Researcher: The target is a bacterial antibiotic biosynthesis monooxygenase, possibly one domain of it, and the binder is a small helical protein.
Target sequence: MQMIVYLYRWKIKAGKELQFEENWSIVTEAILDQCGSYGSRLHRSAQGEYLGYAQWPDQLTREKCELDASVQDARVLMRDAIEFSYEDDLLEIRSDYLVHQLHVSP
Starting binder sequence: QTELEKRLKEAKAERKAHRKVSLKRFKEWLALTESGKASKEEKDRALAAHAEAKARVKEAHRFVQYLQILIAQQ

A model of the two together, with the target as the first chain:
């Protein structure tokens, strides 16, 4: 079964960008460590909107993801920062030409 | 458990430790901002302290990613 991709797009309340980024990172690290995610990346456009790209091994793995209570406050603060959530996009990878590079700090 | 897996576990613990500092600095900045009483200088120092802590998390996470790639190549 081919891995899947979710795209998320958000408009963030003015002045709450750091709140969103910090708490998104906390939740994302928990997903990586507890749920078997293949990782994600957060982007900010020139217009200030945010796009999240997330990879998962399959839909079932994503649906089974239950994070423990330790991230509950981060979820609340992350959601509080959101002014508007666009509809999620579930994507199938059709071709992959990304160049994968390793960056290691000594 | 292999040596690389032991190092990965340690790297994840280090990232978690840095994340705790980053969250603490964020909460300090948020409290100053929400008080309405902090000077611009106080808020700027807290913002910078948070940015520094966040940079340490990013470095720690890059090392976690490096080890994960090495393990996948075994």
């Amino acid at each position: 079964m081919q891995m899947i991709v979710y795209l998320y797009r958000w408009k963030i309340k003015a002045g709450k960008e750091l709140q969103f980024e910090e708490n998104w990172s906390i939740v994302t690290e928990a997903i990586l460590d507890q749920c078997g995610s293949y990782g994600s990346r957060l982007h900010r456009s020139a217009q200030g909107e945010y796009l999240g790209y997330a990879q998962w091994p399959d839909q079932l793995t994503r649906e089974k993801c239950e994070l423990d209570a330790s991230v509950q406050d981060a979820r609340v603060l992350m959601r509080d920062a959101i002014e508007f959530s666009y509809e999620d996009d579930l994507l199938e990878i059709r071709s992959d030409y990304l160049v994968h590079q390793l960056h290691v700090s000594p | 458990q292999t040596e690389l897996e032991k190092r990965l576990k340690e790297a994840k613990a280090e990232r978690k430790a840095h994340r705790k500092v980053s969250l603490k600095r964020f909460k300090e900045w948020l409290a100053l901002t929400e008080s309405g009483k902090a000077s611009k200088e106080e808020k700027d120092r807290a913002l910078a302290a948070h940015a520094e802590a966040k940079a340490r998390v990013k470095e720690a996470h890059r090392f976690v990613q490096y080890l994960q790639i090495l393990i996948a190549q075994q």
Every structure here is a model, and every verdict on binding is a prediction drawn from the modelled interface, not a measurement.

Researcher: What verdict would you give S to N at position 22, F to R at position 26, Y to Q at position 66 and I to V at position 69, for binding the target? In the binder's first helix, S22 hydrogen-bonds to the target's E22 and F26 lies against Q19 and E22. In the second, Y66 rests on V104 and I69 on L102.

Modeller: Unfavourable; predicted binding goes down, and the starting design stays the best. The model finds no dependable placement for this variant, so there are no new contacts to read. Two aromatic residues give way to polar or charged ones, which probably costs nonpolar contact, but four substitutions together can't be told apart.

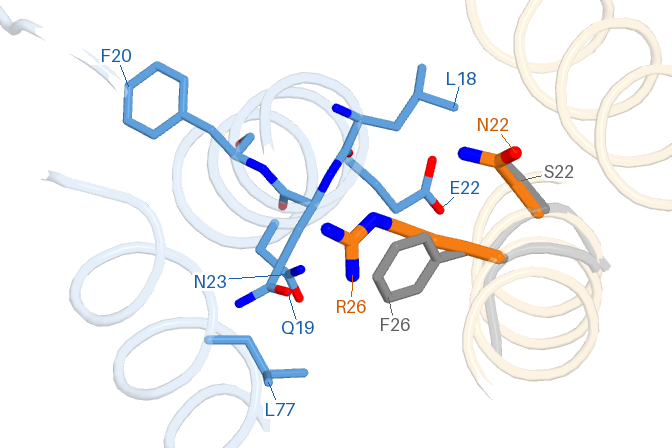
S to N at position 22 and F to R at position 26, laid onto the earlier pose, with the old side chains gray, the new ones orange and the target's L18, Q19, F20, E22, N23 and L77 blue. Here and below, any dashes link polar atoms that lie close in one sampled model; the text goes by what most predictions agree on, which may be fewer bonds.

Researcher: If you can, please tell me: with E to I at position 3, does the binder become less sticky toward the target? E3 is in the first helix and has no steady contact with the target.

Modeller: No, it is predicted to be equally sticky, so the substitution isn't carried forward. I3 finds no steady contact either. Elsewhere the binder's K12 now rests on the target's D33, R15 on E29 and Y66 on L102, without lifting the prediction. The likely reason for the flat result is that position 3 lies outside the interface.

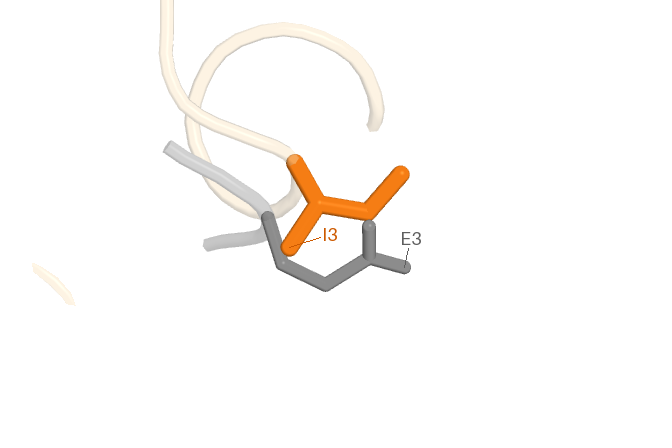
E to I at position 3, with no target residue close enough to be drawn.

Researcher: Good or bad for binding: R to Q at position 19, L to V at position 23, L to I at position 47 and I to A at position 69? R19 forms salt bridges with E22 and E29 and lies over S25 and I26. L23 touches I26, and its backbone hydrogen-bonds to E22. L47 only grazes L18, and I69 sits on L102.

Modeller: Bad, by prediction; the starting design remains the best. No reliable pose comes out, so what the new residues touch is unknown. Q19 has no charge to pair with the two glutamates, a plausible cause, though any of the other three substitutions could share the blame.

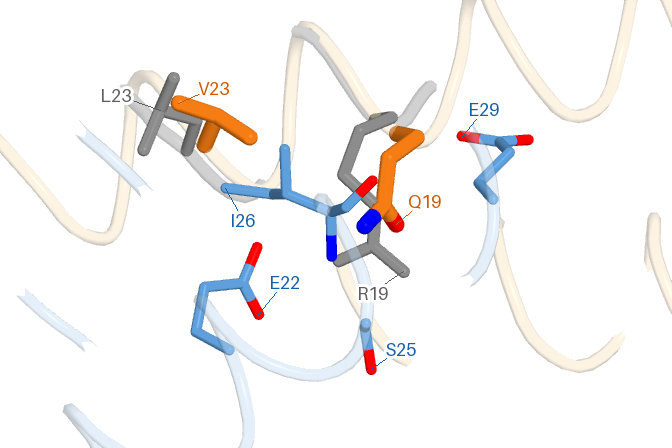
R to Q at position 19 and L to V at position 23, with the target's E22, S25, I26 and E29 drawn.

Researcher: Is it correct to say that the variant with R to K at position 19, alone this time, outperforms the best design so far? The arginine has the same contacts as before: E22, E29, S25 and I26.

Modeller: Incorrect; it is predicted to underperform, and R19 stays. This variant isolates the position, so the drop belongs to the substitution. The model gives no trustworthy pose for K19. Lysine keeps the positive charge, so charge alone seems not to be enough; arginine's larger, flatter charged group is probably better suited to engaging two glutamates at once.

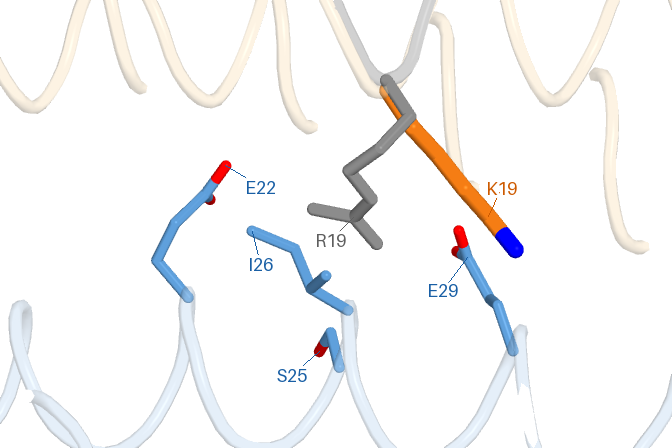
R to K at position 19, laid onto the earlier pose, with the target's E22, S25, I26 and E29 drawn.

Researcher: What verdict would you give K to S at position 12 with R to M at position 15? Both are in the first helix. K12 makes only slight contact with the target's D33, while R15 forms a salt bridge with it.

Modeller: Unfavourable; predicted binding goes down, and neither substitution is kept. The interface isn't modelled with any confidence. The variant removes two positive charges facing an acidic residue, which likely explains the loss, but it can't say which one matters more.

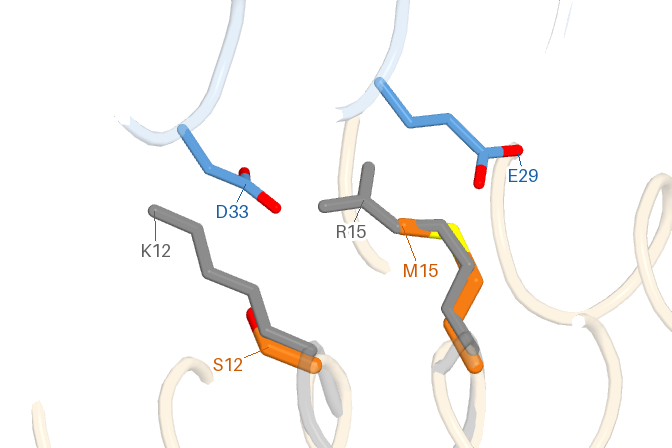
K to S at position 12 and R to M at position 15, laid onto the earlier pose, with the target's E29 and D33 drawn.

Researcher: With E to I at position 3 again, now joined by H to Q at position 50, does the binder become less sticky? H50, in the second helix, hydrogen-bonds to E22 and lies against it.

Modeller: Yes, less sticky, by prediction, so H50 stays. E to I at position 3 was flat by itself, which points to the change at position 50 as the likely cause. The pose is too uncertain to show what Q50 does. Glutamine can still hydrogen-bond, so perhaps the histidine ring matters as well as its polarity.

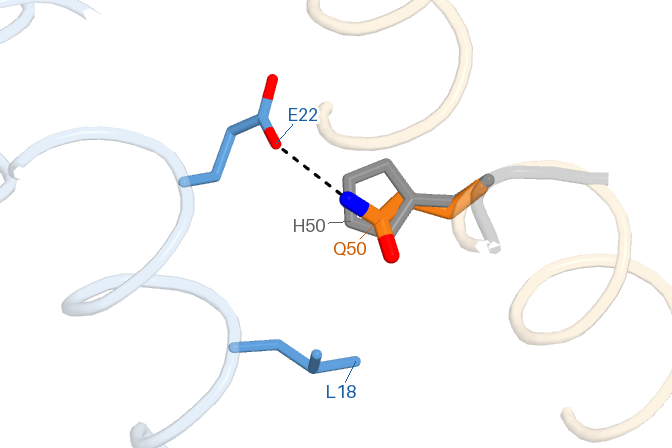
H to Q at position 50, with the target's L18 and E22 drawn.

Researcher: Good or bad for binding: K to F at position 54? K54 is in the second helix and forms a salt bridge with the target's E21.

Modeller: Good, and by a large predicted margin. F54 is carried forward into the new best design. The ring lies against E21 and E22, and the whole pose shifts. R15 trades its salt bridge with D33 for one with E29, and R19 adds a hydrogen bond to S25. In exchange, L23 loses its backbone hydrogen bond to E22, and F26 its contact there. A salt bridge has been given up for a gain, so the benefit probably comes from the ring's broad contact together with the new pose; the contacts don't separate the two.

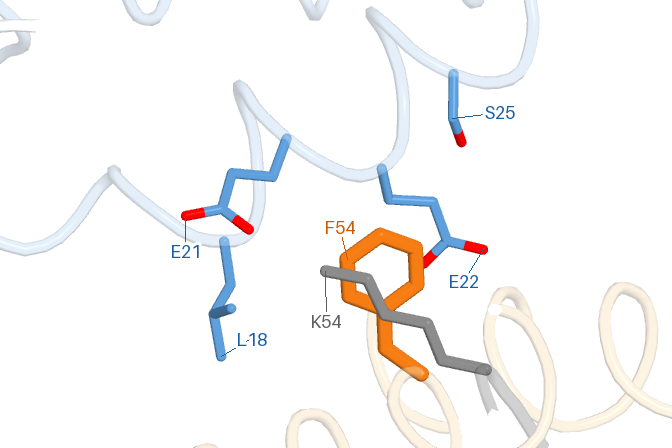
K to F at position 54, with the target's L18, E21, E22 and S25 drawn.

Researcher: Is it correct to say that L to N at position 30 with F to Y at position 54 outperforms the best design so far? L30, in the first helix, has only light contact with Q19 and L77, and F54 covers E21 and E22.

Modeller: Incorrect; predicted performance is on par, and L30 and F54 stay. Y54 keeps the contact with both glutamates, and its side chain hydrogen-bonds to the backbone of E21. R19 also settles against E22. N30 loses what little L30 had. A gain at one position may be offsetting a loss at the other, but the pair doesn't settle that.

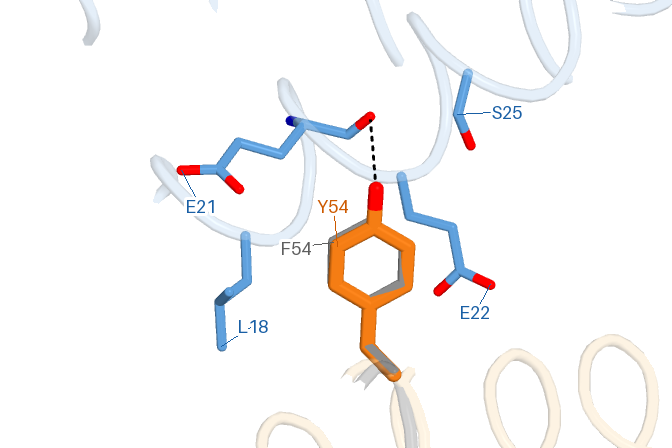
F to Y at position 54, with the target's L18, E21, E22 and S25 drawn.

Researcher: What verdict would you give L to Y at position 30 with F to W at position 63? L30 still only brushes Q19 and L77, and F63, in the second helix, has no steady contact.

Modeller: Favourable; predicted binding goes up, and both substitutions enter the new best design. Y30 now lies firmly against Q19 and L77, and W63 reaches V104. Two larger aromatic side chains add contact at separate places, which likely accounts for the gain, though how it divides between them is unknown.

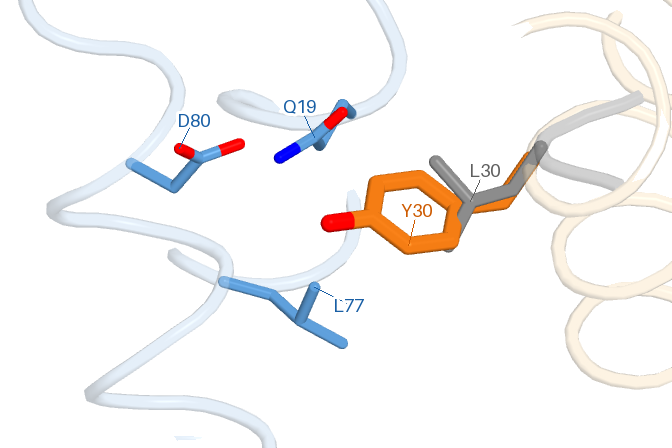
L to Y at position 30, with the target's Q19, L77 and D80 drawn.

Researcher: With Y to I at position 30 and H to I at position 50, does the binder become less sticky? Y30 covers Q19 and L77. H50 now rests on L18 and hydrogen-bonds to E22.

Modeller: Yes, much less sticky, by prediction; Y30 and H50 stay. The model can't place this variant reliably. Isoleucine has neither an aromatic ring nor a polar group, so the hydrogen bond to E22 can't be kept, a probable part of the loss. The two positions aren't separated here.

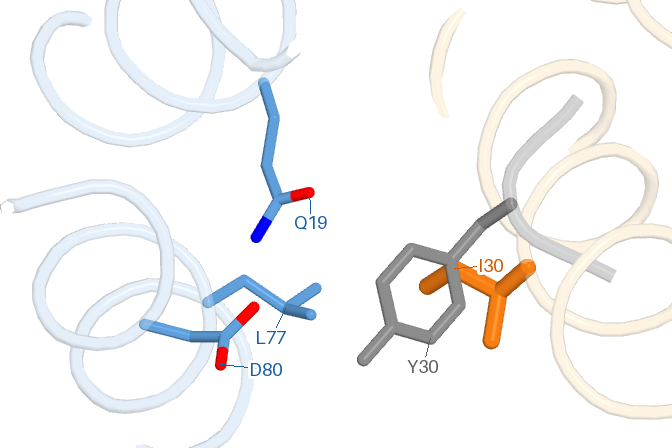
Y to I at position 30, with the target's Q19, L77 and D80 drawn.

Researcher: Good or bad for binding: Y to N at position 30 with F to D at position 54? The tyrosine lies on Q19 and L77, the phenylalanine on E21 and E22.

Modeller: Bad, by prediction, and the best design is unchanged. N30 has no steady contact, and D54 puts a negative charge close to the target's E22, where repulsion is the likely problem. R15 returns from E29 to D33, L23 regains its backbone hydrogen bond to E22 but no longer lies against it, F26 reaches L18, and R19 loses its hydrogen bond to S25. The new contacts evidently don't make up for the losses.

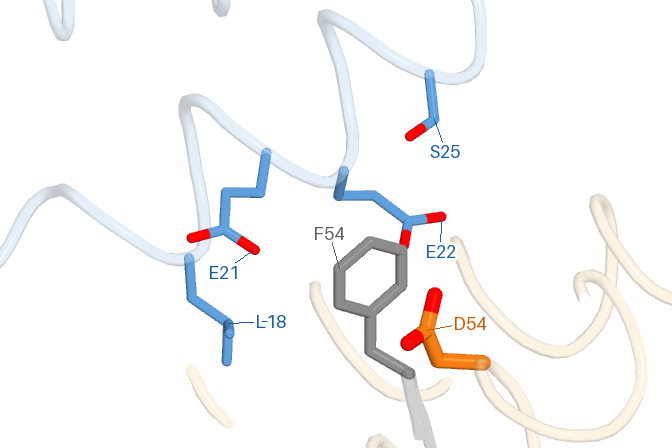
F to D at position 54, with the target's L18, E21, E22 and S25 drawn.

Researcher: Is it correct to say that Q to M at position 65 with I to W at position 69 outperforms the best design so far? Both old residues are in the second helix and touch L102.

Modeller: Incorrect; it is predicted to be on par, so Q65 and I69 stay. W69 keeps the contact with L102, while M65 has no steady one. One residue on L102 may be enough here, which would explain why the larger ring brings no advantage.

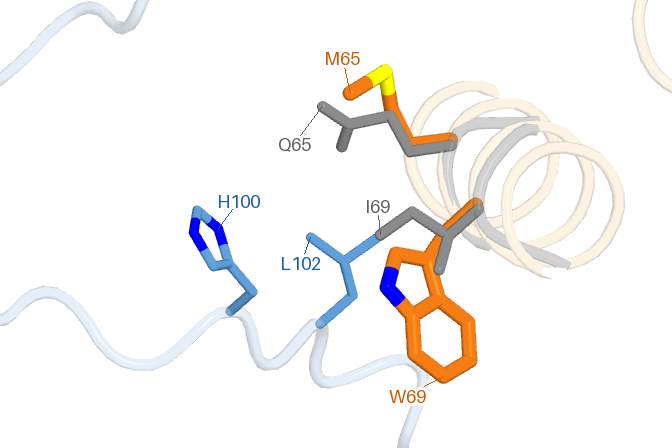
Q to M at position 65 and I to W at position 69, with the target's H100 and L102 drawn.

Researcher: What verdict would you give R to Q at position 7? R7 is in the first helix and has no steady contact with the target.

Modeller: Neutral; predicted binding is flat, and the substitution isn't adopted. Q7 doesn't touch the target steadily either. Losing a positive charge seems to matter little when it has no partner across the interface.

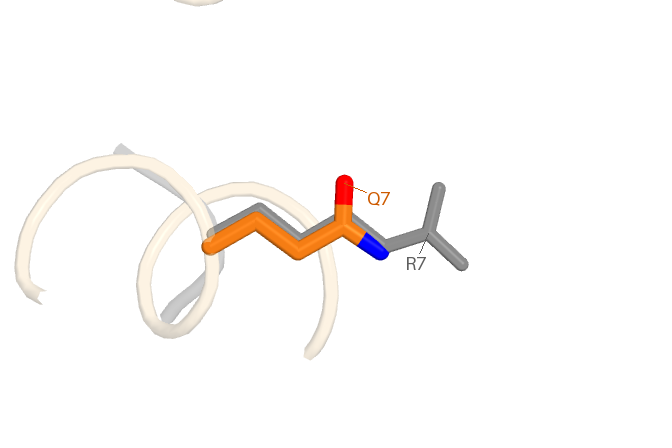
R to Q at position 7, with no target residue close enough to be drawn.

Researcher: With R to Q at position 7, R to K at position 15, K to Q at position 58 and I to T at position 69, does the binder become less sticky? R15 forms a salt bridge with E29 and lies along it, K58 skims E21, and I69 sits on L102.

Modeller: No, it is predicted to become stickier, and all four substitutions are carried into the new best design. K15 keeps the salt bridge with E29, Q58 still skims E21, and T69 has only a light touch on L102. The contacts don't explain the gain, since none is new and some are weaker. R to Q at position 7 was flat alone, so it probably isn't the whole source, but the other three can't be ranked.

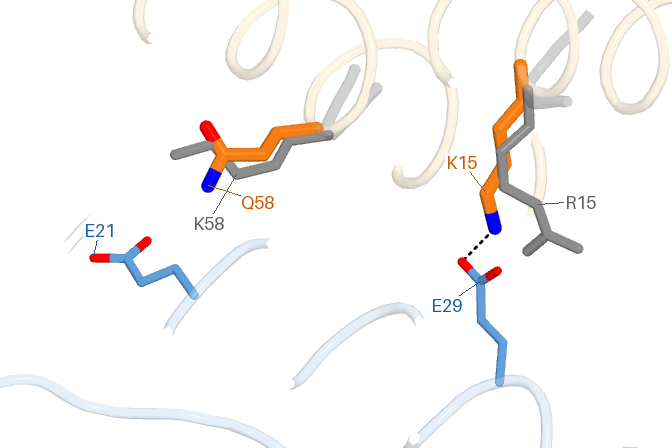
R to K at position 15 and K to Q at position 58, with the target's E21 and E29 drawn.

Researcher: Good or bad for binding: R to E at position 19 with F to R at position 54? R19 has salt bridges to E22 and E29, a hydrogen bond to S25 and contact with I26. F54 covers E21 and E22.

Modeller: Bad, by a large predicted margin; both old residues stay. No believable pose emerges. E19 would bring a negative charge to a spot where the target already has two, so repulsion is the likely main fault. R54 could in principle attract the glutamates, but any such benefit doesn't rescue the variant.

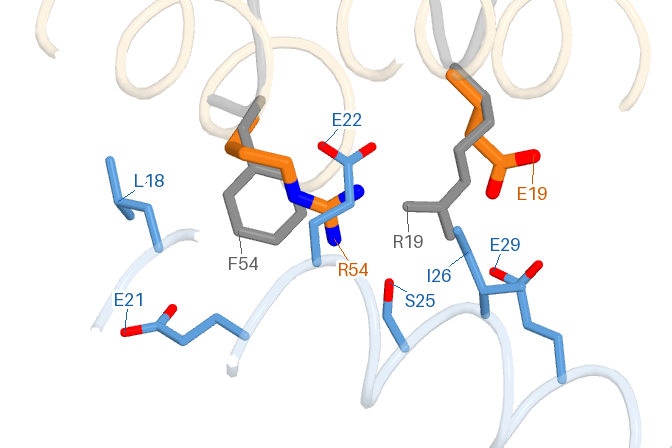
R to E at position 19 and F to R at position 54, laid onto the earlier pose, with the target's L18, E21, E22, S25, I26 and E29 drawn.

Researcher: Is it correct to say that Y to R at position 30, L to M at position 47, H to F at position 50 and Y to W at position 66 together outperform the best design so far? Y30 covers Q19 and L77, L47 grazes L18, H50 touches L18 and hydrogen-bonds to E22, and Y66 rests on V104.

Modeller: Incorrect; the variant is predicted to fall far short, and nothing is carried forward. Its placement is too uncertain to give contacts. F50 keeps a ring but can't hydrogen-bond to E22 through its side chain, one plausible cause among four substitutions.

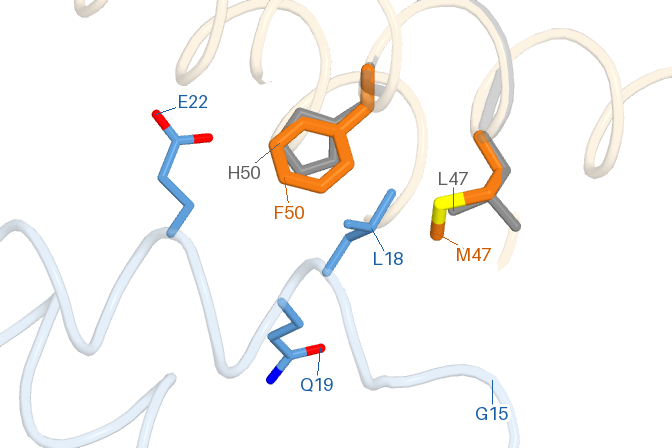
L to M at position 47 and H to F at position 50, laid onto the earlier pose, with the target's G15, L18, Q19 and E22 drawn.

Researcher: What verdict would you give K to N at position 15, F to Q at position 26, F to I at position 54 and Q to R at position 58? K15 forms a salt bridge with E29, F26 lies on Q19 and L77, F54 covers E21 and E22, and Q58 skims E21.

Modeller: Unfavourable; predicted binding goes down sharply, and the best design stands. The model offers no dependable pose. The variant loses the charge facing E29 and two aromatic rings, all likely costs, but their shares are unknown.

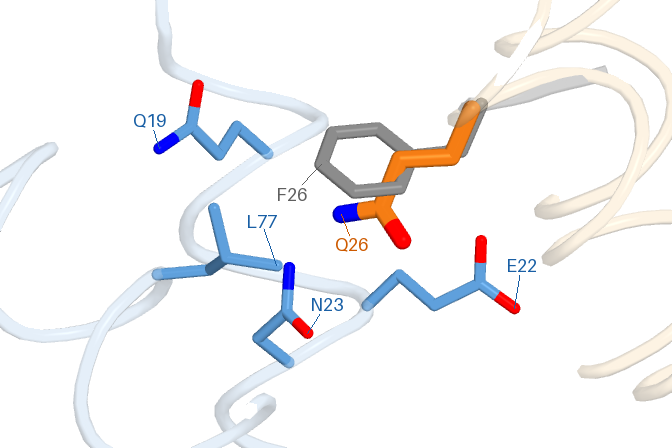
F to Q at position 26, laid onto the earlier pose, with the target's Q19, E22, N23 and L77 drawn.

Researcher: Which design is the best overall, then?

Modeller: The one carrying F54, Y30 and W63 along with Q7, K15, Q58 and T69. It is predicted to bind far better than the start, with a confidently modelled interface.
Final binder sequence: QTELEKQLKEAKAEKKAHRKVSLKRFKEWYALTESGKASKEEKDRALAAHAEAFARVQEAHRWVQYLQTLIAQQ

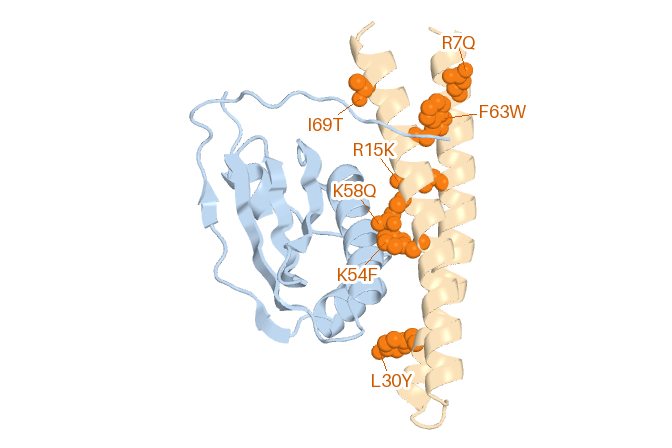
The whole final complex, with the target pale blue, the binder pale orange and the side chains that differ from the start shown as orange spheres.

Researcher: What does this target want from a binder?

Modeller: The predictions favor matching its acidic helix first. Position 19 wants arginine, facing E22 and E29: lysine failed alone, and glutamine and glutamate failed in company. Position 15 seems to want a positive charge near E29 or D33; arginine and lysine both serve, while methionine and asparagine appear only in losing variants.

Position 54 favors an aromatic ring over E21 and E22. Phenylalanine gave a large gain alone, and tyrosine held level beside another change. Aspartate, arginine and isoleucine all came in losing combinations. At position 50, histidine is the safest choice, touching L18 and hydrogen-bonding to E22; glutamine, isoleucine and phenylalanine all sat in variants that lost.

Around Q19 and L77, the predictions favor aromatic residues at positions 26 and 30, and near V104 at positions 63 and 66, though the evidence there comes only from combined substitutions. Position 69, by L102, is more tolerant: tryptophan was level and threonine was part of a gain. Positions 3 and 7 have no steady contact, and changing either alone made no difference.

What to avoid is negative charge facing the glutamates, and trading away the arginine at 19 or the rings that cover the surface.